# Side-chain changes in a minibinder against an Erysipelothrix acyl carrier protein

An acidic surface with exposed hydrophobic side chains poses a chemical problem: a binder must cover the nonpolar groups without leaving the neighboring carboxylates stripped of water and unpaired. The acyl carrier protein from Erysipelothrix presents such a surface, here to an 88-residue minibinder. All structures and outcomes below come from a structural model, and are plausible but untested predictions.

Target sequence: MKAKVKQIVSEILDVTVDEIKDDVSILDDLGADSIAVMEIVMELEGEYGVDVPTEDVVNLKTVNDIVAYIESKV

Starting binder: SPLSAEERLARVAAYLQARADRPDVLSPETIADIRAILGDDFEVVRAARTKRGNVIAEVERPGEGTYVINAGKGRPPKIKQAPAAKLQ

Folding the sequences together gives this model.
């Protein structure tokens, strides 16, 4: 799961997977805006067949946060 | 009665989902159709196909922020609103 999450983040932000550490903030450290974070989450919803309410997206700051959230829903 | 903004967004999402695997899904004709469904109170900011083959449309309603539509084959389309300038 973590590798796929990093792949999707890298594709949307146009950064390398090596730049994406597990505990790095997608907004603050990787330079995403709120729209890019929304797009990442929506791609993951399709990939894993989960629903992530918009109010929960604000809590998904790192790859670790995202993986933990999706694992709780599958 | 006239369609609400929510109903118009849902129609765009369904429209894109039905065409998500077409090579012309981002044609000027498709963008004109999206604008016609949404009406004058929306602006189409961006439409793109992701590397995973889904279609994203970003549309803006002044004073309400940006809506993101994600449409792909084999699943219901998703619509989210991004009212805040930054997610935490």
């Amino acid at each position: 799961m973590k590798a796929k999450v990093k792949q999707i983040v890298s594709e949307i932000l146009d950064v390398t997977v090596d730049e994406i550490k597990d505990d790095v903030s997608i907004l603050d450290d990787l330079g995403a805006d709120s729209i890019a974070v929304m797009e990442i989450v929506m791609e993951l919803e399709g990939e894993y067949g989960v629903d992530v309410p918009t109010e929960d997206v604000v809590n998904l700051k790192t790859v670790n946060d995202i993986v933990a959230y999706i694992e709780s829903k599958v | 009665s006239p369609l609400s903004a929510e109903e118009r967004l849902a129609r765009v999402a369904a429209y894109l989902q039905a065409r998500a695997d077409r090579p012309d899904v981002l044609s000027p004709e498709t963008i004109a159709d999206i604008r016609a469904i949404l009406g004058d109170d929306f602006e189409v900011v961006r439409a793109a196909r992701t590397k995973r083959g889904n279609v994203i449309a970003e549309v803006e309603r002044p004073g309400e922020g940006t809506y993101v539509i994600n449409a792909g084959k084999g699943r219901p389309p998703k619509i989210k609103q991004a009212p805040a300038a930054k997610l935490q």

The binder begins with its strands against a target helix bearing Ile35, Met38, Glu39, Met42, Glu43 and Glu45. Each design changes binder residues in the current lead, initially the starting sequence, and is compared with it. Changes carry forward only if the design becomes the lead.

## Design 1

Thr66→Gly + Gln81→Pro + Lys86→Leu is predicted to be harmful. Leu86, in a loop, settles against target Ser34 and Val37, and the Pro81 backbone hydrogen-bonds to target Thr54. Gly66, however, gives up threonine's contact with target Ile35. The binder also moves, its Arg46 losing a salt bridge to target Glu39 and its Thr50 leaving target Glu43 for Glu39. These losses may outweigh the gains.

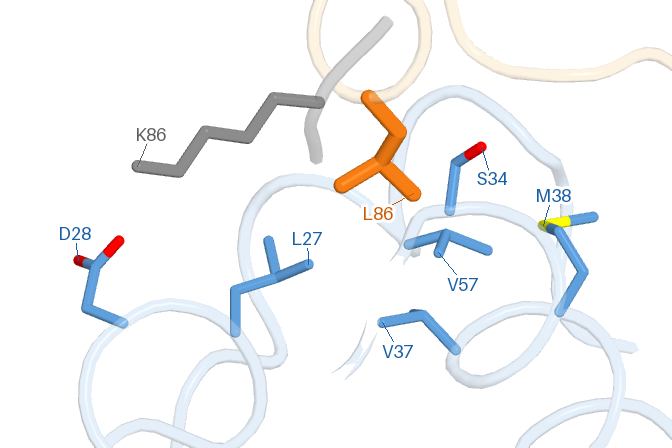
Lys86→Leu near target Leu27, Ser34 and Val37, with the old side chain gray, the new one orange and target residues blue. In every panel, a dashed line is a polar contact in that particular model; the description keeps to bonds found in a majority of the models.

## Design 2

Arg75→Thr + Lys86→His gives a poorer predicted binder. Both positions lie in loops. Arg75 rested against target Gly46 and Lys86 grazed target Leu27 and Ser34, whereas neither shorter replacement keeps a lasting contact. Lost reach is a possible cause, which a new salt bridge from binder Arg52 to target Glu43 does not offset.

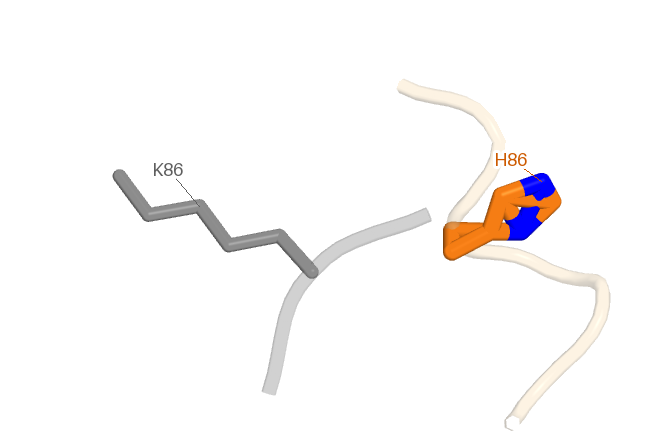
Lys86→His, with the old binder laid onto the new pose and no target residue close enough to draw.

## Design 3

Ile56→Val + Lys78→Glu + Leu87→Val is predicted to be deleterious, and no reliable binding arrangement emerges. Lys78, on strand 4, formed salt bridges with target Glu45 and Asp51, which glutamate would probably repel. Valine also trims the strand 2 side chain lying against target Glu39. Leu87 had no persistent contact to lose.

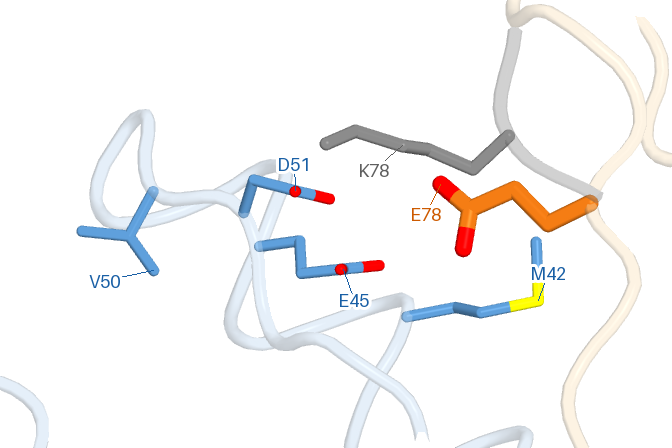
Lys78→Glu beside target Glu45 and Asp51.

## Design 4

With Ile56→Gln + Lys80→Arg, the design is a much poorer predicted binder and cannot be placed with confidence. Lys80, on strand 4, laid its hydrocarbon stem across target Met38 and Met42 while bonding to target Glu45 and the Val52 backbone. Arginine keeps the charge, but its broad tip may fit badly. Glutamine meanwhile makes the contact with target Glu39 polar.

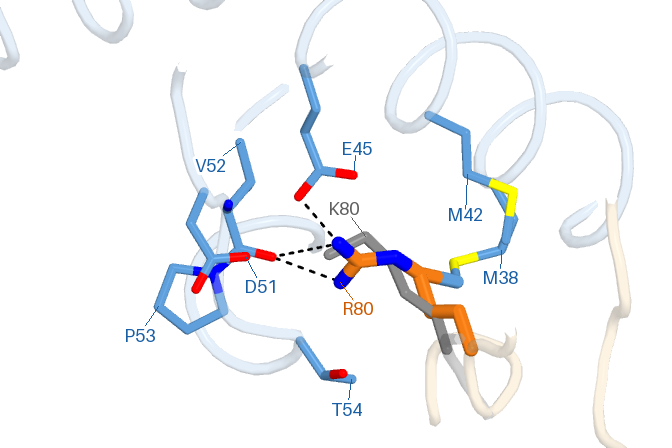
Lys80→Arg among target Met38, Met42, Glu45 and Val52.

## Design 5

Asn54→Arg + Ile56→Asn, both on strand 2, is predicted to be harmful, leaving the binder's position uncertain. Arginine might seem suited to target Glu43, but it replaces a compact residue already hydrogen-bonded there. Asn56 removes nonpolar bulk beside target Glu39. Either change could be responsible.

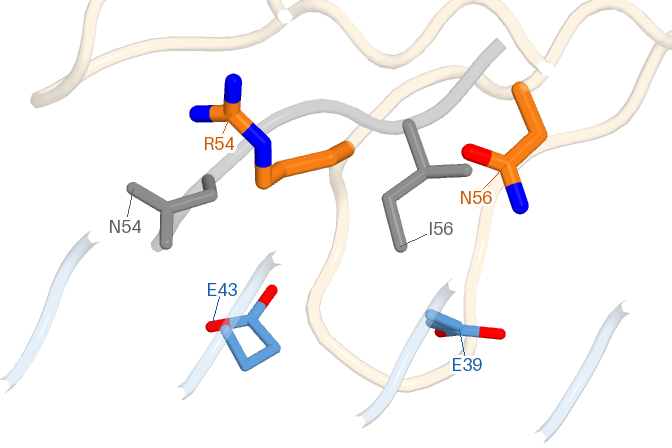
Asn54→Arg and Ile56→Asn facing target Glu39 and Glu43.

## Design 6

The pair Arg46→Val + Val68→Ala is predicted to be strongly deleterious, with no dependable model of the complex. Valine cannot reproduce the strand 1 salt bridge from Arg46 to target Glu39. On strand 3, alanine probably leaves a gap where Val68 met target Ile35, Met38 and Met42.

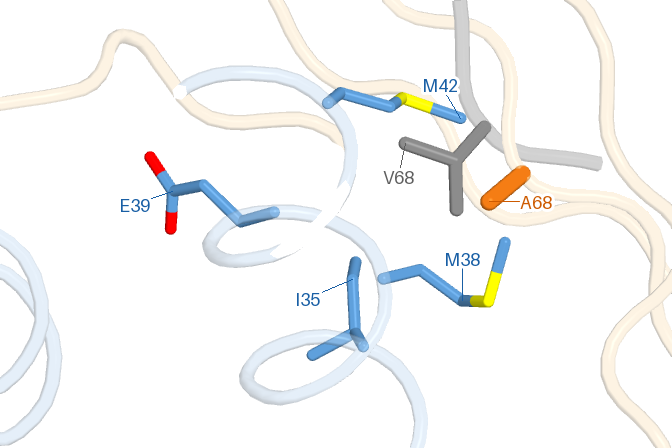
Val68→Ala opposite target Ile35, Met38, Glu39 and Met42.

## Design 7

Arg52→Lys + Lys80→Arg yields a poorer predicted binder whose placement is unresolved. In its loop, Arg52 touched target Ile8 and paired with target Glu11. Both changes preserve charge, so side-chain shape and hydrogen-bond geometry presumably matter. Arg80 recurs from design 4, though again with another change.

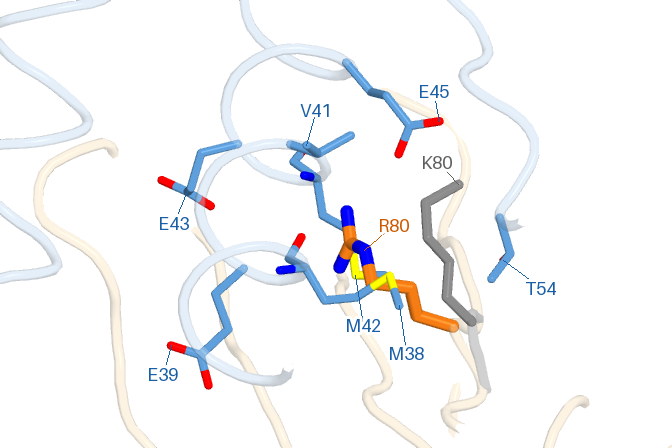
Lys80→Arg near target Met38, Met42 and Glu45, with the variant laid onto the earlier pose.

## Design 8

Ile56→Lys + Ala85→Val is predicted to be very harmful, and the model finds no convincing fit. Since loop residue Ala85 made no lasting contact, suspicion falls on position 56. Lysine could in principle pair with target Glu39, but isoleucine's branched, strand-favoring side chain may be more useful against that glutamate.

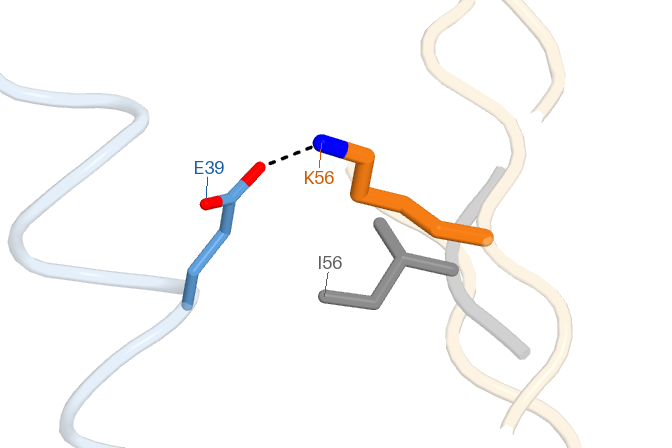
Ile56→Lys next to target Glu39.

## Design 9

Glu58→Asp + Gln88→Met produces a much better predicted binder, which becomes the current lead. On strand 2, Asp58 still touches target Ile35 and remains near the like charge of target Glu39. Terminal Met88 brushes target Val58, where glutamine had no stable partner. Elsewhere, binder Lys78 gains a hydrogen bond to the target Val50 backbone, Lys80 a salt bridge to target Asp51, and Pro83 contact with target Thr54. Better seating of the C-terminal segment may explain the gain, but neither change can be credited alone.

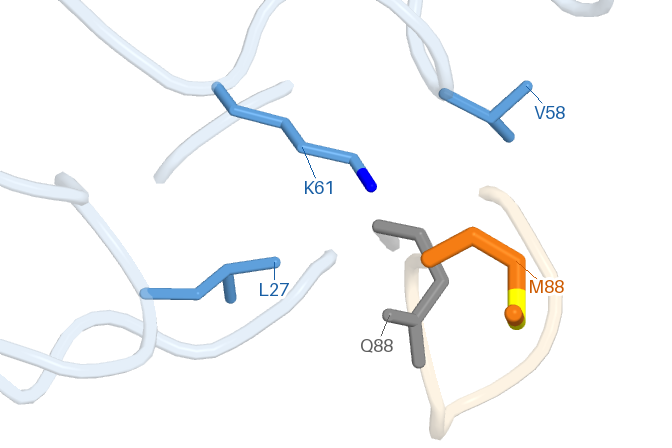
Gln88→Met near target Leu27, Val58 and Lys61.

## Design 10

Asp58→Lys + Lys80→Val is predicted to be highly deleterious, with no trustworthy docking arrangement. Lys58 would remove the like-charge pairing with target Glu39. Val80, however, cannot supply lysine's bonds to target Glu45, Asp51 and the Val52 backbone, a loss that may overwhelm any benefit.

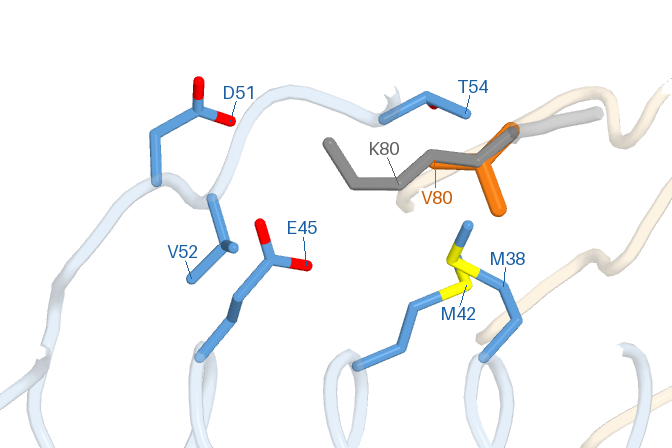
Lys80→Val near target Met38, Met42, Glu45 and Asp51, with the variant laid onto the earlier pose.

## Design 11

Combining Ile56→Val + Thr66→Asn + Val68→His makes a far poorer predicted binder with no well-defined position. The original strand residues lay against target Glu39, Ile35, and Met38 and Met42, respectively. Shrinking the first and making the others more polar probably spoils this close nonpolar fit.

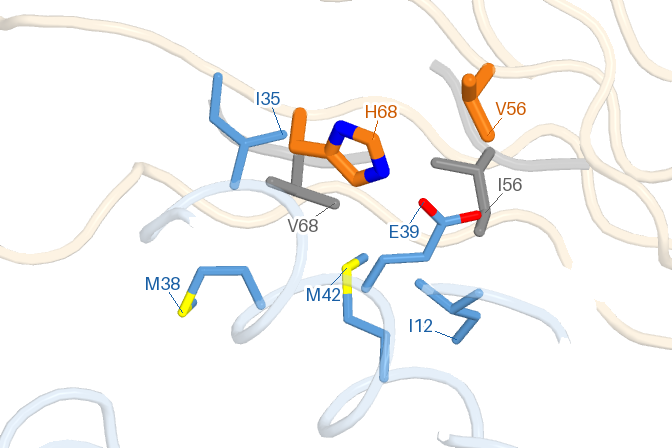
Val68→His and Ile56→Val facing target Ile35, Met38, Glu39 and Met42.

## Design 12

Val68→Phe + Met88→Gln is predicted to be very harmful. Phe68 keeps target Met38 and Met42 and reaches target Ile35, but binder Asp58, Thr66 and Ala82 all lose contact with that isoleucine. The ring may be propping its neighbors away. Restoring Gln88 also removes the light touch on target Val58, so size at position 68 is not the only suspect.

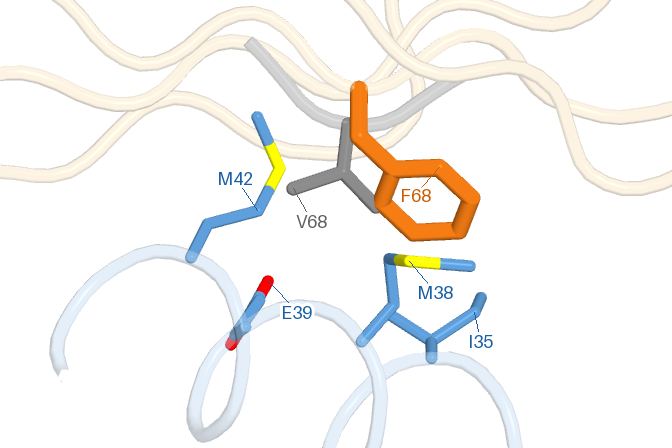
Val68→Phe against target Ile35, Met38 and Met42.

## Design 13

A much poorer predicted binder results from Arg46→Tyr + Asn54→Ile + Ala82→Ile. Loop residue Ile82 extends alanine's contact with target Ile35 to Met38. Yet Tyr46 only skims target Glu39, losing the salt bridge, and Ile54 meets target Glu43 without a hydrogen bond. Binder Thr50 also lets go of that glutamate, although binder Arg75 now pairs with it. Trading polar bonds for nonpolar contact appears costly here.

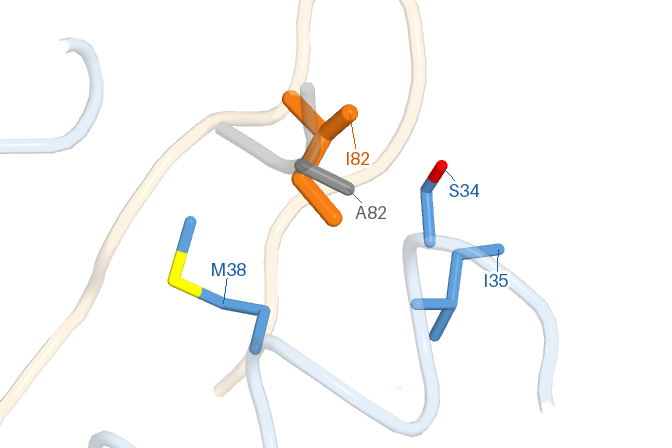
Ala82→Ile beside target Ser34, Ile35 and Met38.

## Design 14

Asn70→Ala + Lys78→Glu + Pro83→Asp is predicted to be strongly deleterious. Ala70, on strand 3, touches target Met38 and Met42 but cannot hydrogen-bond to target Glu43. Glu78 replaces salt bridges with a like charge near target Glu45. Asp83 abandons the loop proline's contacts with target Ser34, Met38, Thr54 and Val58. The binder repositions much as in design 1, and all these losses plausibly contribute.

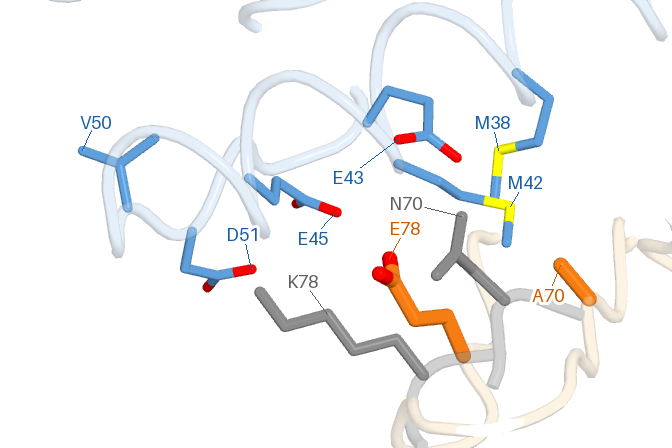
Lys78→Glu and Asn70→Ala near target Met42, Glu43, Glu45 and Asp51.

## Design 15

Thr66→Leu + Ala82→Met is predicted to be harmful. Both positions keep target Ile35, and Met82 adds target Ser34 and Met38. However, binder Asp58 loses target Ile35, while binder Pro83 loses target Val58 and its backbone hydrogen bond to target Ser34. Extra bulk seems to displace useful neighbors.

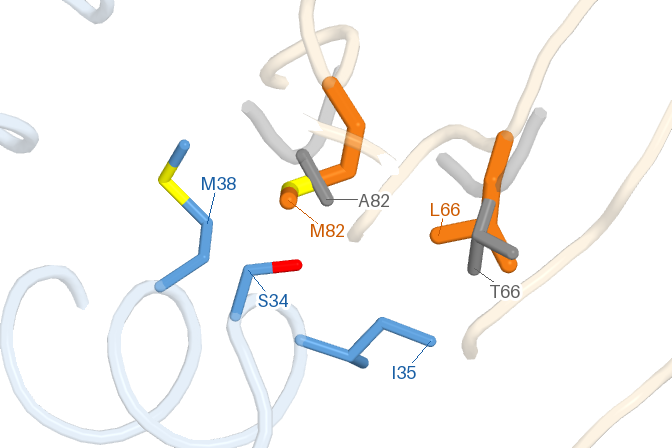
Ala82→Met and Thr66→Leu around target Ser34, Ile35 and Met38.

## Design 16

The loop changes Arg52→Gln + Arg75→Leu + Leu87→Gln are predicted to be beneficial, and this design becomes the current lead. Arg52 had touched target Ile8 and formed salt bridges with target Glu11, Glu43 and Glu47. Gln52 instead hydrogen-bonds to the side chain and backbone of target Glu43, and binder Lys51 gains a backbone hydrogen bond to target Glu11. Leu75 keeps the contact with target Gly46, and Gln87 still grazes target Val58. Well-placed neutral bonds may serve better than exposed salt bridges, although no change is isolated.

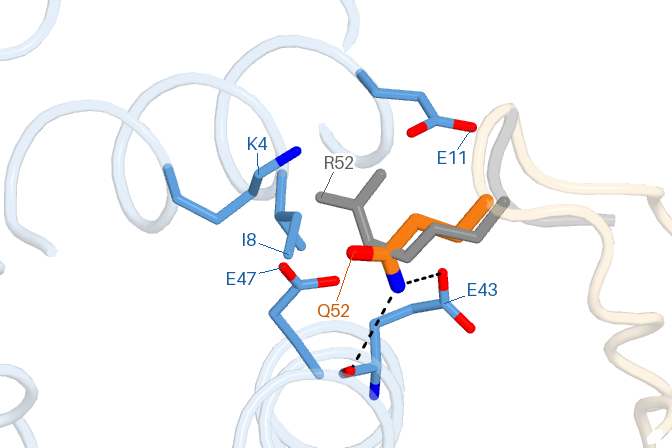
Arg52→Gln among target Ile8, Glu11, Glu43 and Glu47.

## Design 17

Lys51→Arg + Ile56→Lys + Lys80→Trp gives a far poorer predicted binder that the model cannot place reliably. Arg51 alters the loop residue against target Glu11, and Lys56 again removes the isoleucine beside target Glu39. Tryptophan could cover target Met38 and Met42, but is bulky and has no charge to offer target Glu45 and Asp51.

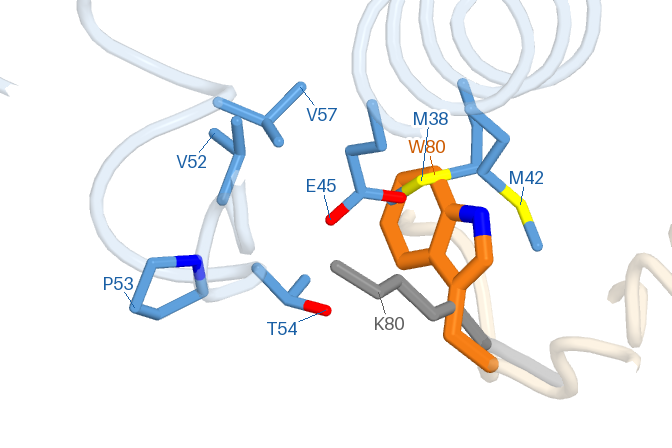
Lys80→Trp near target Met38, Met42 and Glu45, with the variant laid onto the earlier pose.

## Design 18

Lys78→Pro + Gln81→Glu + Ala82→Glu is predicted to be highly harmful, leaving the binding geometry in doubt. Proline removes the salt bridges to target Glu45 and Asp51 and may distort strand 4. The glutamates bring negative charge toward an acidic protein, at positions that grazed target Met38 and Thr54 or rested on target Ile35.

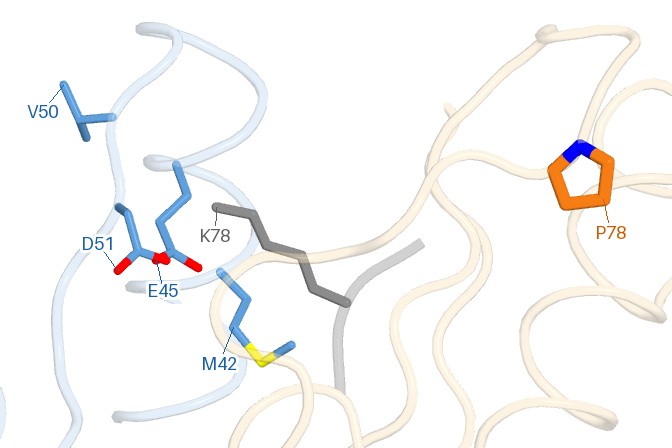
Lys78→Pro near target Glu45, Val50 and Asp51, with the variant laid onto the earlier pose.

## The final design

Design 16 is the best overall, a much better predicted binder than the start, with a confidently modelled interface. It carries Arg52→Gln + Glu58→Asp + Arg75→Leu + Leu87→Gln + Gln88→Met. In this model, Met88 lies against target Leu27, Val37 and Val58 and makes a backbone hydrogen bond to target Lys61.

Final binder: SPLSAEERLARVAAYLQARADRPDVLSPETIADIRAILGDDFEVVRAARTKQGNVIADVERPGEGTYVINAGKGLPPKIKQAPAAKQM

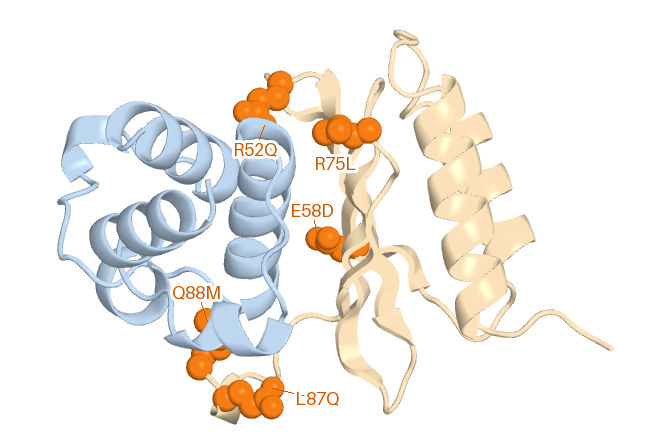
The final complex, with the target pale blue, the binder pale orange and side chains that differ from the start as orange spheres.

## What this target wants from a binder

Because changes always came in groups, the preference at each position is an inference. Over target Ile35, Met38 and Met42, the predictions favor modest side chains: binder Thr66, Val68 and Ala82, with Pro83 alongside and Met88 covering a neighboring nonpolar patch.

For the carboxylates, they favor specifically placed partners. Binder Lys78 and Lys80 pair with target Glu45 and Asp51, and the Lys80 stem also covers the methionines. Binder Arg46 and Ile56 meet target Glu39 with a charge and a branched hydrocarbon, respectively. Target Glu43 takes neutral hydrogen bonds from binder Thr50, Gln52, Asn54 and Asn70.

The predictions disfavor acidic residues at binder position 78, extra bulk around target Ile35, and replacing Ile56 or Lys80, even conservatively. They give no support to adding positive charge simply because the target is acidic.